A tryptophan on a β-strand, accompanied by a tyrosine and two lysines, is the landmark of this site on the target, a bacterial DUF4258 domain-containing protein. The binder is a helical minibinder of 77 residues. All structures and binding effects here come from computation, and none has been measured.

Target sequence: MLKIAWIHSCVRKSKYYFSKHADQERQNDELIFEEVEEALLSARIIEHYKDTGRGESCLTVGFTNSGKPIHMVCGKRGSWLAVVTVYIPRPPKFKTIYERGKK

Starting binder: SEERDRELSRELLALLTPEQAEVMRRVLREADEMDMPFRGLPNRVADKAEGADDPREKEILQAIVEVTKELLRAAAQ

At the outset, the binder's second helix meets target Tyr17 and Lys20, the following loop runs past target Ser19 and Lys20, and the third helix reaches the tryptophan, Trp80. Each round makes one substitution in the parent sequence, meaning the best binder so far.

## Round 1: p.Asp35Glu

Lengthening the binder's loop aspartate with p.Asp35Glu is predicted to be deleterious. Asp35 rests against target Ser19 and Lys20 and hydrogen-bonds to the Lys20 backbone through both its main chain and its side chain. Glutamate keeps only the main-chain bond, which suggests that charge is insufficient without the appropriate reach. Binder Met34 gains contact with target Trp80, but Asp35 stays.

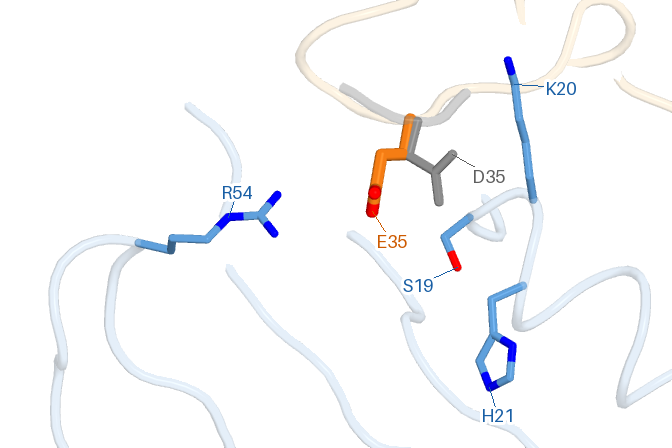
Binder p.Asp35Glu, with the old side chain in gray, the new one in orange, and target Ser19, Lys20, His21 and Arg54 in blue. Here and below, any dashes link polar atoms that lie close in one sampled model; some don't hold up in repeat predictions, and the text doesn't count them.

## Round 2: p.Arg39Ala

The predicted effect of p.Arg39Ala, in the third helix, is negative. Arg39 forms a salt bridge with target Asp23, although it also lies near the like charge of target Arg26. The alanine variant cannot be placed reliably, so loss of that bridge is only a possible explanation.

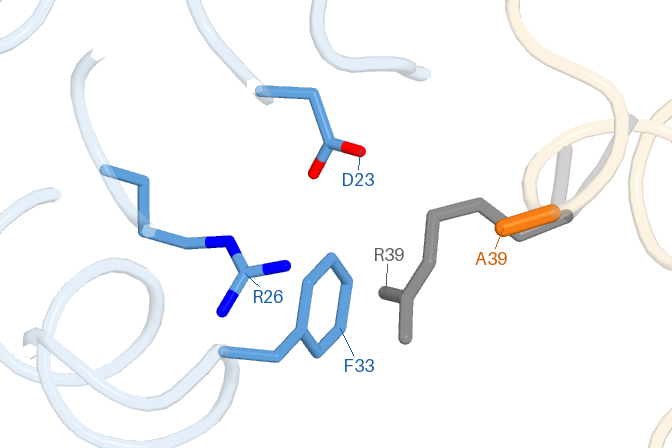
Binder p.Arg39Ala beside target Asp23, Arg26 and Phe33.

## Round 3: p.Asp35Gly

Back in the loop, p.Asp35Gly is predicted to be strongly deleterious. No dependable arrangement of the complex emerges. Glycine has no side chain to bond with the backbone of target Lys20, and its flexibility may also loosen the loop.

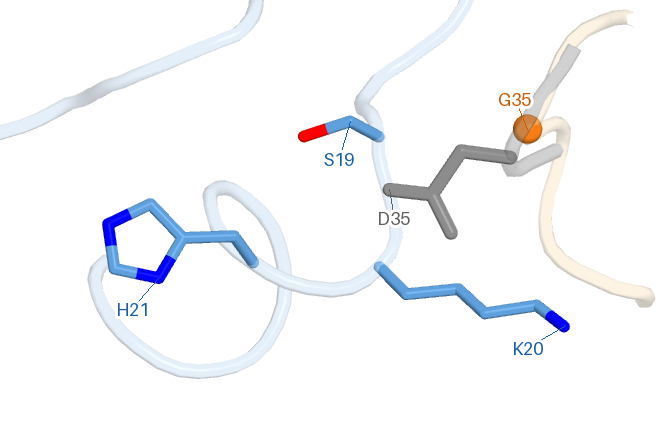
Binder p.Asp35Gly with target Ser19, Lys20 and His21.

## Round 4: p.Asn43Arg

In the third helix, p.Asn43Arg has a large negative predicted effect. Asn43 only grazes target Ser14 and Trp80, yet with arginine the binder's placement becomes uncertain. With so little contact to lose, the likelier problem is accommodating a long, positively charged side chain.

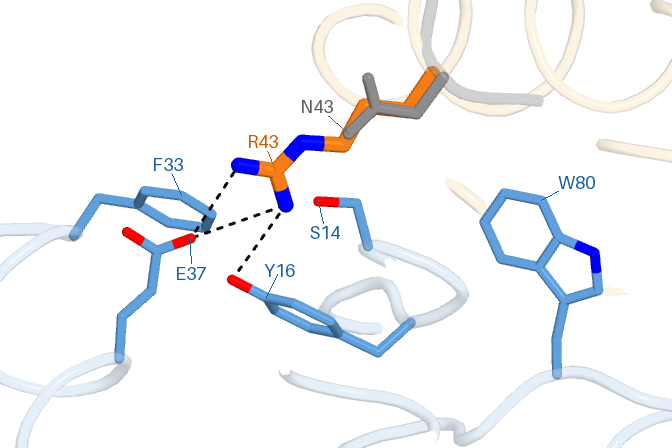
Binder p.Asn43Arg among target Ser14, Tyr16, Phe33, Glu37 and Trp80.

## Round 5: p.Asp35Leu

The loop substitution p.Asp35Leu is predicted to be highly deleterious. Leucine branches like aspartate but cannot make its side-chain hydrogen bond to the target Lys20 backbone, and the variant has no convincing docked position. Together with glutamate and glycine, this points to a need for a short polar group.

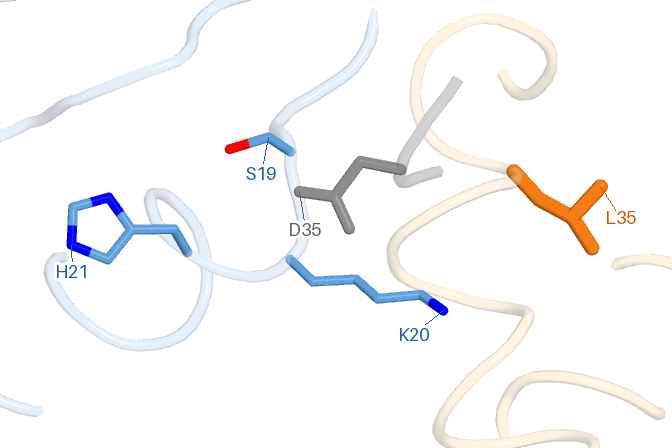
Binder p.Asp35Leu laid onto the earlier design's pose, with target Ser19, Lys20 and His21.

## Round 6: p.Arg39Lys

For the charge-preserving p.Arg39Lys, the predicted effect is negative, and the starting binder remains the parent sequence. Lysine retains both the salt bridge to target Asp23 and the proximity to target Arg26. The contacts therefore do not explain the difference.

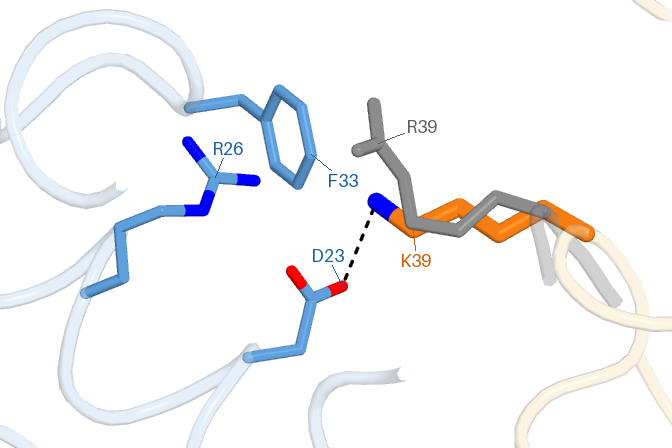
Binder p.Arg39Lys near target Asp23, Arg26 and Phe33.

## Round 7: p.Arg44Phe

Placing a ring on the third helix with p.Arg44Phe is predicted to be beneficial, and Phe44 enters the parent sequence. Both residues lie against target Trp80, but phenylalanine plausibly offers the indole a better nonpolar partner.

The neighbours adjust too. Binder Met34 gains contact with target Arg77 and Trp80, while binder Met36 leaves Trp80. Binder Asp47 loses its hydrogen bond to Trp80 and settles against target Lys15.

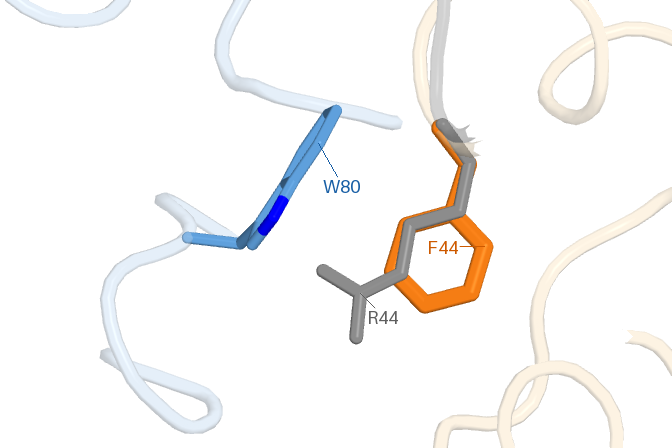
Binder p.Arg44Phe with target Trp80.

## Round 8: p.Asp35Leu

With Phe44 in place, p.Asp35Leu again has a strongly negative predicted effect. Aspartate still bonds to the target Lys20 backbone in this parent sequence, and leucine again leaves the complex poorly defined. The new aromatic contact apparently cannot compensate for disturbing the loop.

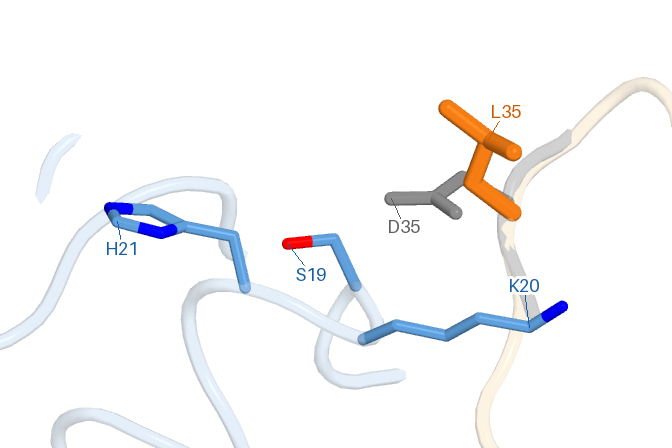
Binder p.Asp35Leu superimposed on the earlier design's pose, beside target Ser19, Lys20 and His21.

## Round 9: p.Glu2Ile

In the first helix, p.Glu2Ile is predicted to be neutral and is not carried forward. Glu2 merely brushes target Lys20, and isoleucine makes no consistent contact with the target, as befits a peripheral position.

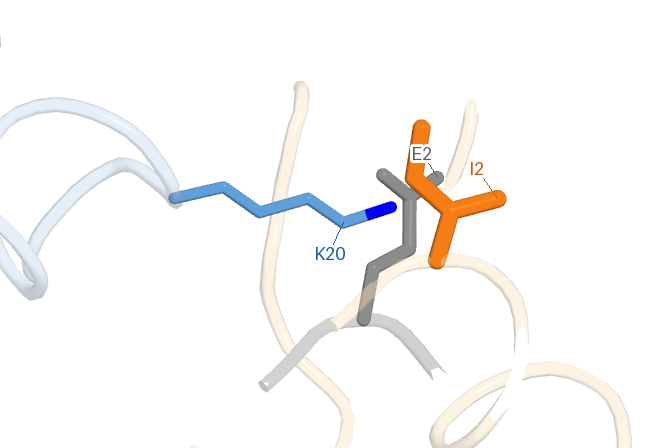
Binder p.Glu2Ile with target Lys20.

## Round 10: p.Met34Ile

At the end of the second helix, p.Met34Ile is predicted to be deleterious. Isoleucine preserves the main-chain hydrogen bond to target Tyr17 and the packing against Tyr17 and Arg77, but loses target Trp80. Binder Met36 regains that tryptophan and binder Glu2 meets target Lys20, without making up the difference. Methionine stays, its longer, flexible chain probably better able to span both rings.

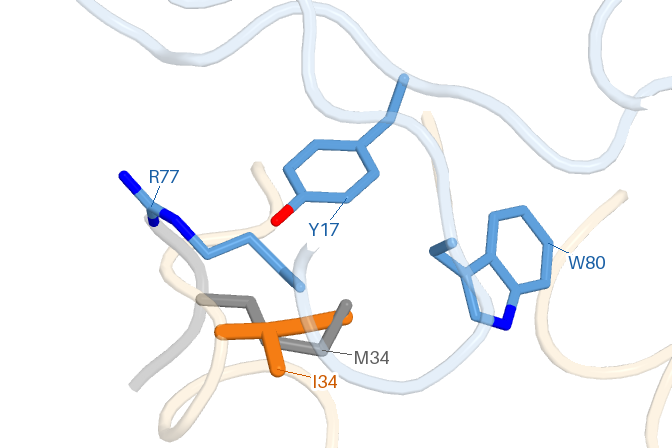
Binder p.Met34Ile among target Tyr17, Arg77 and Trp80.

## Round 11: p.Asn43Gln

Extending the amide with p.Asn43Gln leaves predicted binding essentially unchanged, so Asn43 stays. Glutamine rests on target Trp80, which asparagine hardly reaches, but the added contact brings no evident advantage.

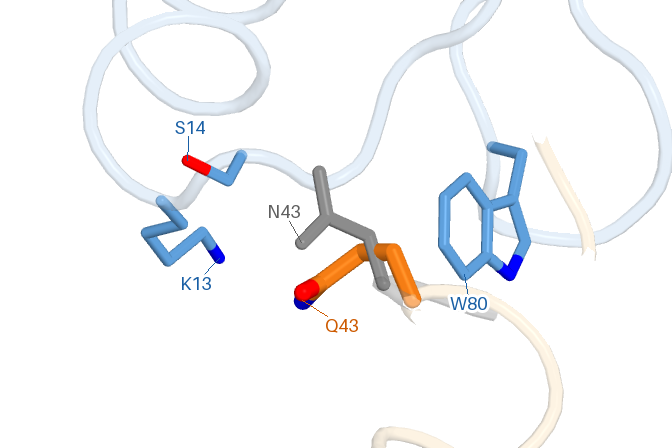
Binder p.Asn43Gln near target Lys13, Ser14 and Trp80.

## Round 12: p.Met36Ile

The predicted effect of p.Met36Ile, in the loop, is large and negative. Met36 lies against target Tyr17, whereas the variant gives no trustworthy bound structure. Both side chains are hydrophobic, so shape is the likely issue: branching beside the backbone may crowd the tyrosine or distort the loop.

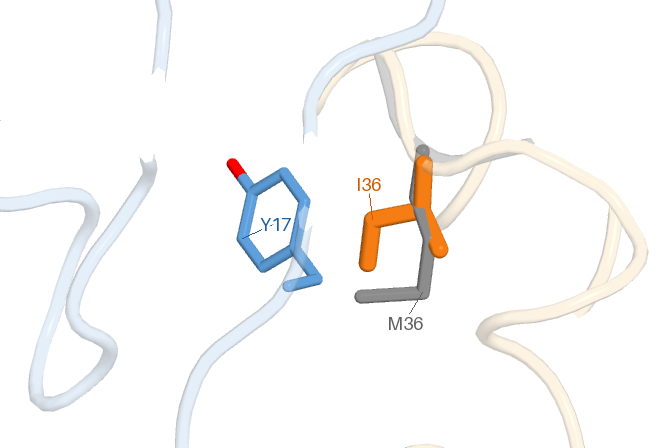
Binder p.Met36Ile with target Tyr17.

## Round 13: p.Asp47Leu

Removing a charge from the third helix with p.Asp47Leu is predicted to be neutral. Leucine gives up the salt bridge to target Lys15 but still contacts Lys15 and Trp80, and binder Asn43 gains a hydrogen bond to the target Ser14 backbone. The bridge appears either dispensable or compensated. The parent sequence keeps Asp47.

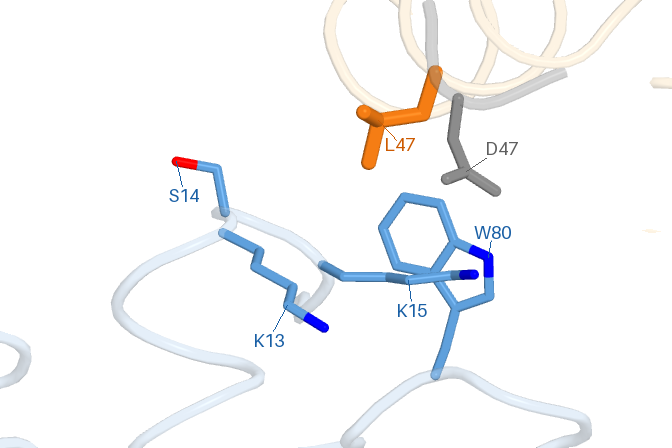
Binder p.Asp47Leu beside target Lys13, Ser14, Lys15 and Trp80.

## Round 14: p.Asn43Val

The prediction for p.Asn43Val is neutral, and it is not adopted. Like glutamine, valine turns a glancing approach to target Trp80 into packing. This position seems to accept modest uncharged residues, polar or not, in contrast to arginine.

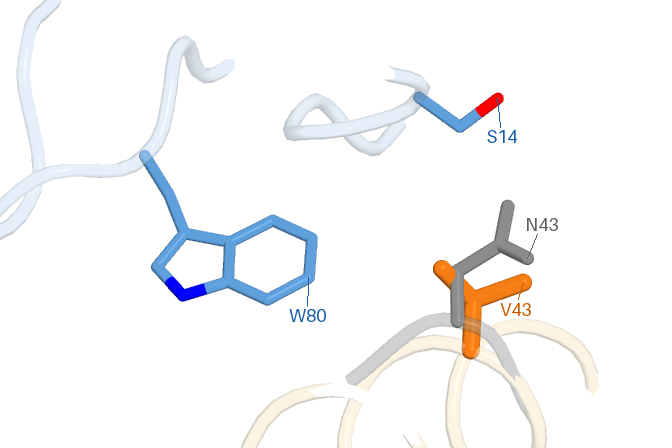
Binder p.Asn43Val with target Ser14 and Trp80.

## Round 15: p.Phe44Gly

The substitution p.Phe44Gly is predicted to be severely deleterious. It removes the ring that covers target Trp80, and the binder no longer docks in a well-defined way. Lost packing and glycine's tendency to destabilize helices could both contribute.

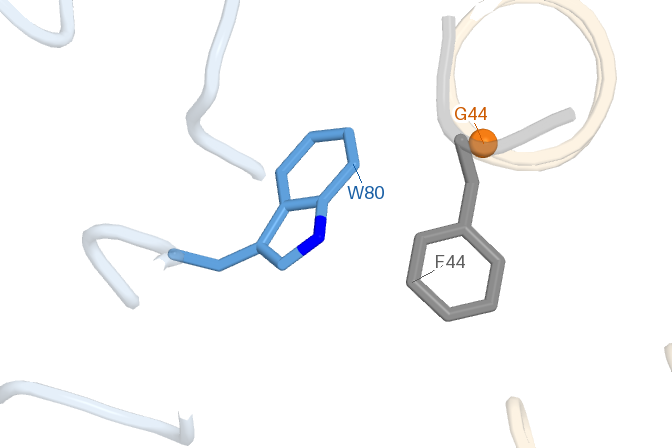
Binder p.Phe44Gly beside target Trp80.

## Round 16: p.Asp47Tyr

With p.Asp47Tyr, the predicted effect is strongly negative. Asp47 sits against target Lys15 and Trp80, but the tyrosine variant is too uncertain to assign contacts. Because leucine was tolerated without the salt bridge, the ring's bulk is a more plausible cause than the missing charge.

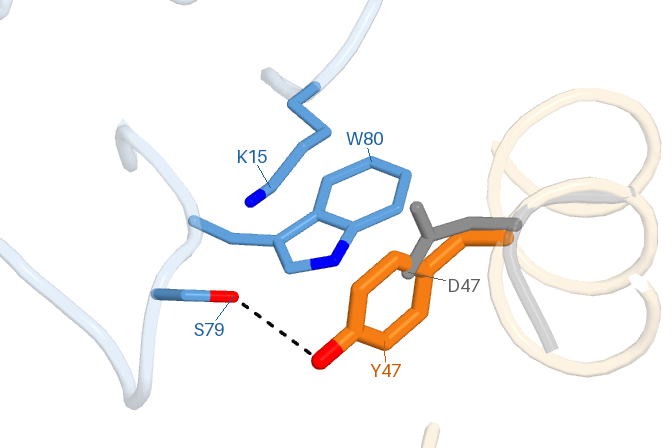
Binder p.Asp47Tyr among target Lys15, Ser79 and Trp80.

## Round 17: p.Pro37Ala

In the loop, p.Pro37Ala is predicted to be strongly beneficial, and Ala37 joins Phe44 in the parent sequence. Proline lies against target Phe18, Ser19 and Lys20, but its ring leaves the backbone nitrogen without a hydrogen to donate. Alanine has that hydrogen, forms a main-chain hydrogen bond with Phe18, and touches target Asp23.

This pairing with the target strand is the likeliest source of the gain. Elsewhere, binder Glu2 picks up target Lys20, and binder Met34 releases target Arg77.

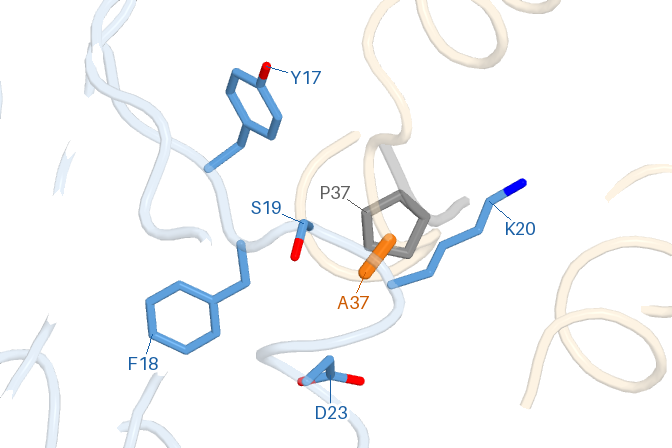
Binder p.Pro37Ala alongside target Tyr17, Phe18, Ser19, Lys20 and Asp23.

## Round 18: p.Arg39Pro

The predicted effect of p.Arg39Pro is positive, and it is kept. In this parent sequence, Arg39 no longer bridges to target Asp23; it leans on target Phe33 while remaining near target Arg26. Proline keeps the Phe33 contact and removes the like-charge pairing, and it may also suit the beginning of a helix. Alanine removed that charge too, but from a parent sequence that still had the salt bridge, so the two outcomes are not directly comparable.

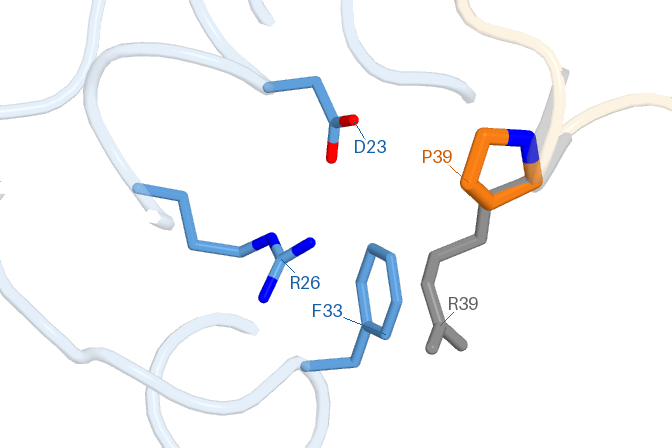
Binder p.Arg39Pro with target Asp23, Arg26 and Phe33.

## What the target asks of a binder

The best design overall combines p.Arg44Phe, p.Pro37Ala and p.Arg39Pro. It is predicted to bind far better than the start, and its interface is modelled with confidence.

Final binder: SEERDRELSRELLALLTPEQAEVMRRVLREADEMDMAFPGLPNFVADKAEGADDPREKEILQAIVEVTKELLRAAAQ

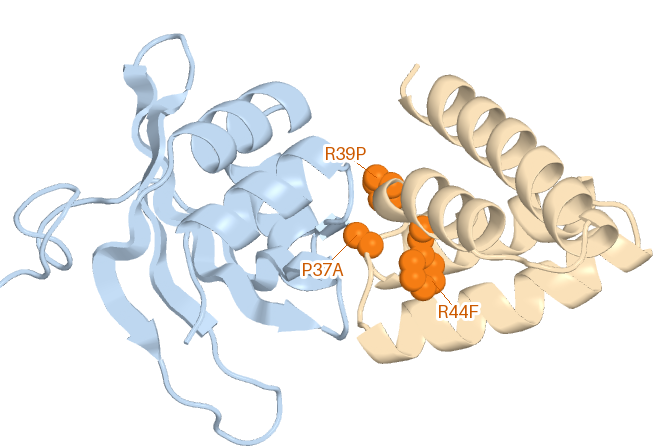
The whole final complex, with the target in pale blue, the binder in pale orange, and side chains that differ from the start as orange spheres.

The predictions favor a binder loop that pairs with the target's backbone, Asp35 with target Lys20 and Ala37 with target Phe18. Position 35 prefers aspartate to glutamate, glycine or leucine, although its side-chain hydrogen bond is not evident in the final model. Position 37 does better with a small residue whose backbone NH is free than with proline.

Around that loop, they favor nonpolar side chains fitted to the target's aromatic rings: binder Met34 across Tyr17 and Trp80, Met36 on Tyr17, Phe44 on Trp80 and, with Ala37 and Phe44 present, Pro39 on Phe33. Binder positions 2, 43 and 47 allow some variation, while the salt bridge from binder Asp32 to target Lys20 is present at both start and finish but untested. The other choices predicted to weaken binding are isoleucine at 34 or 36, glycine at 44, arginine at 43, tyrosine at 47 and, in the starting binder, alanine or lysine at 39.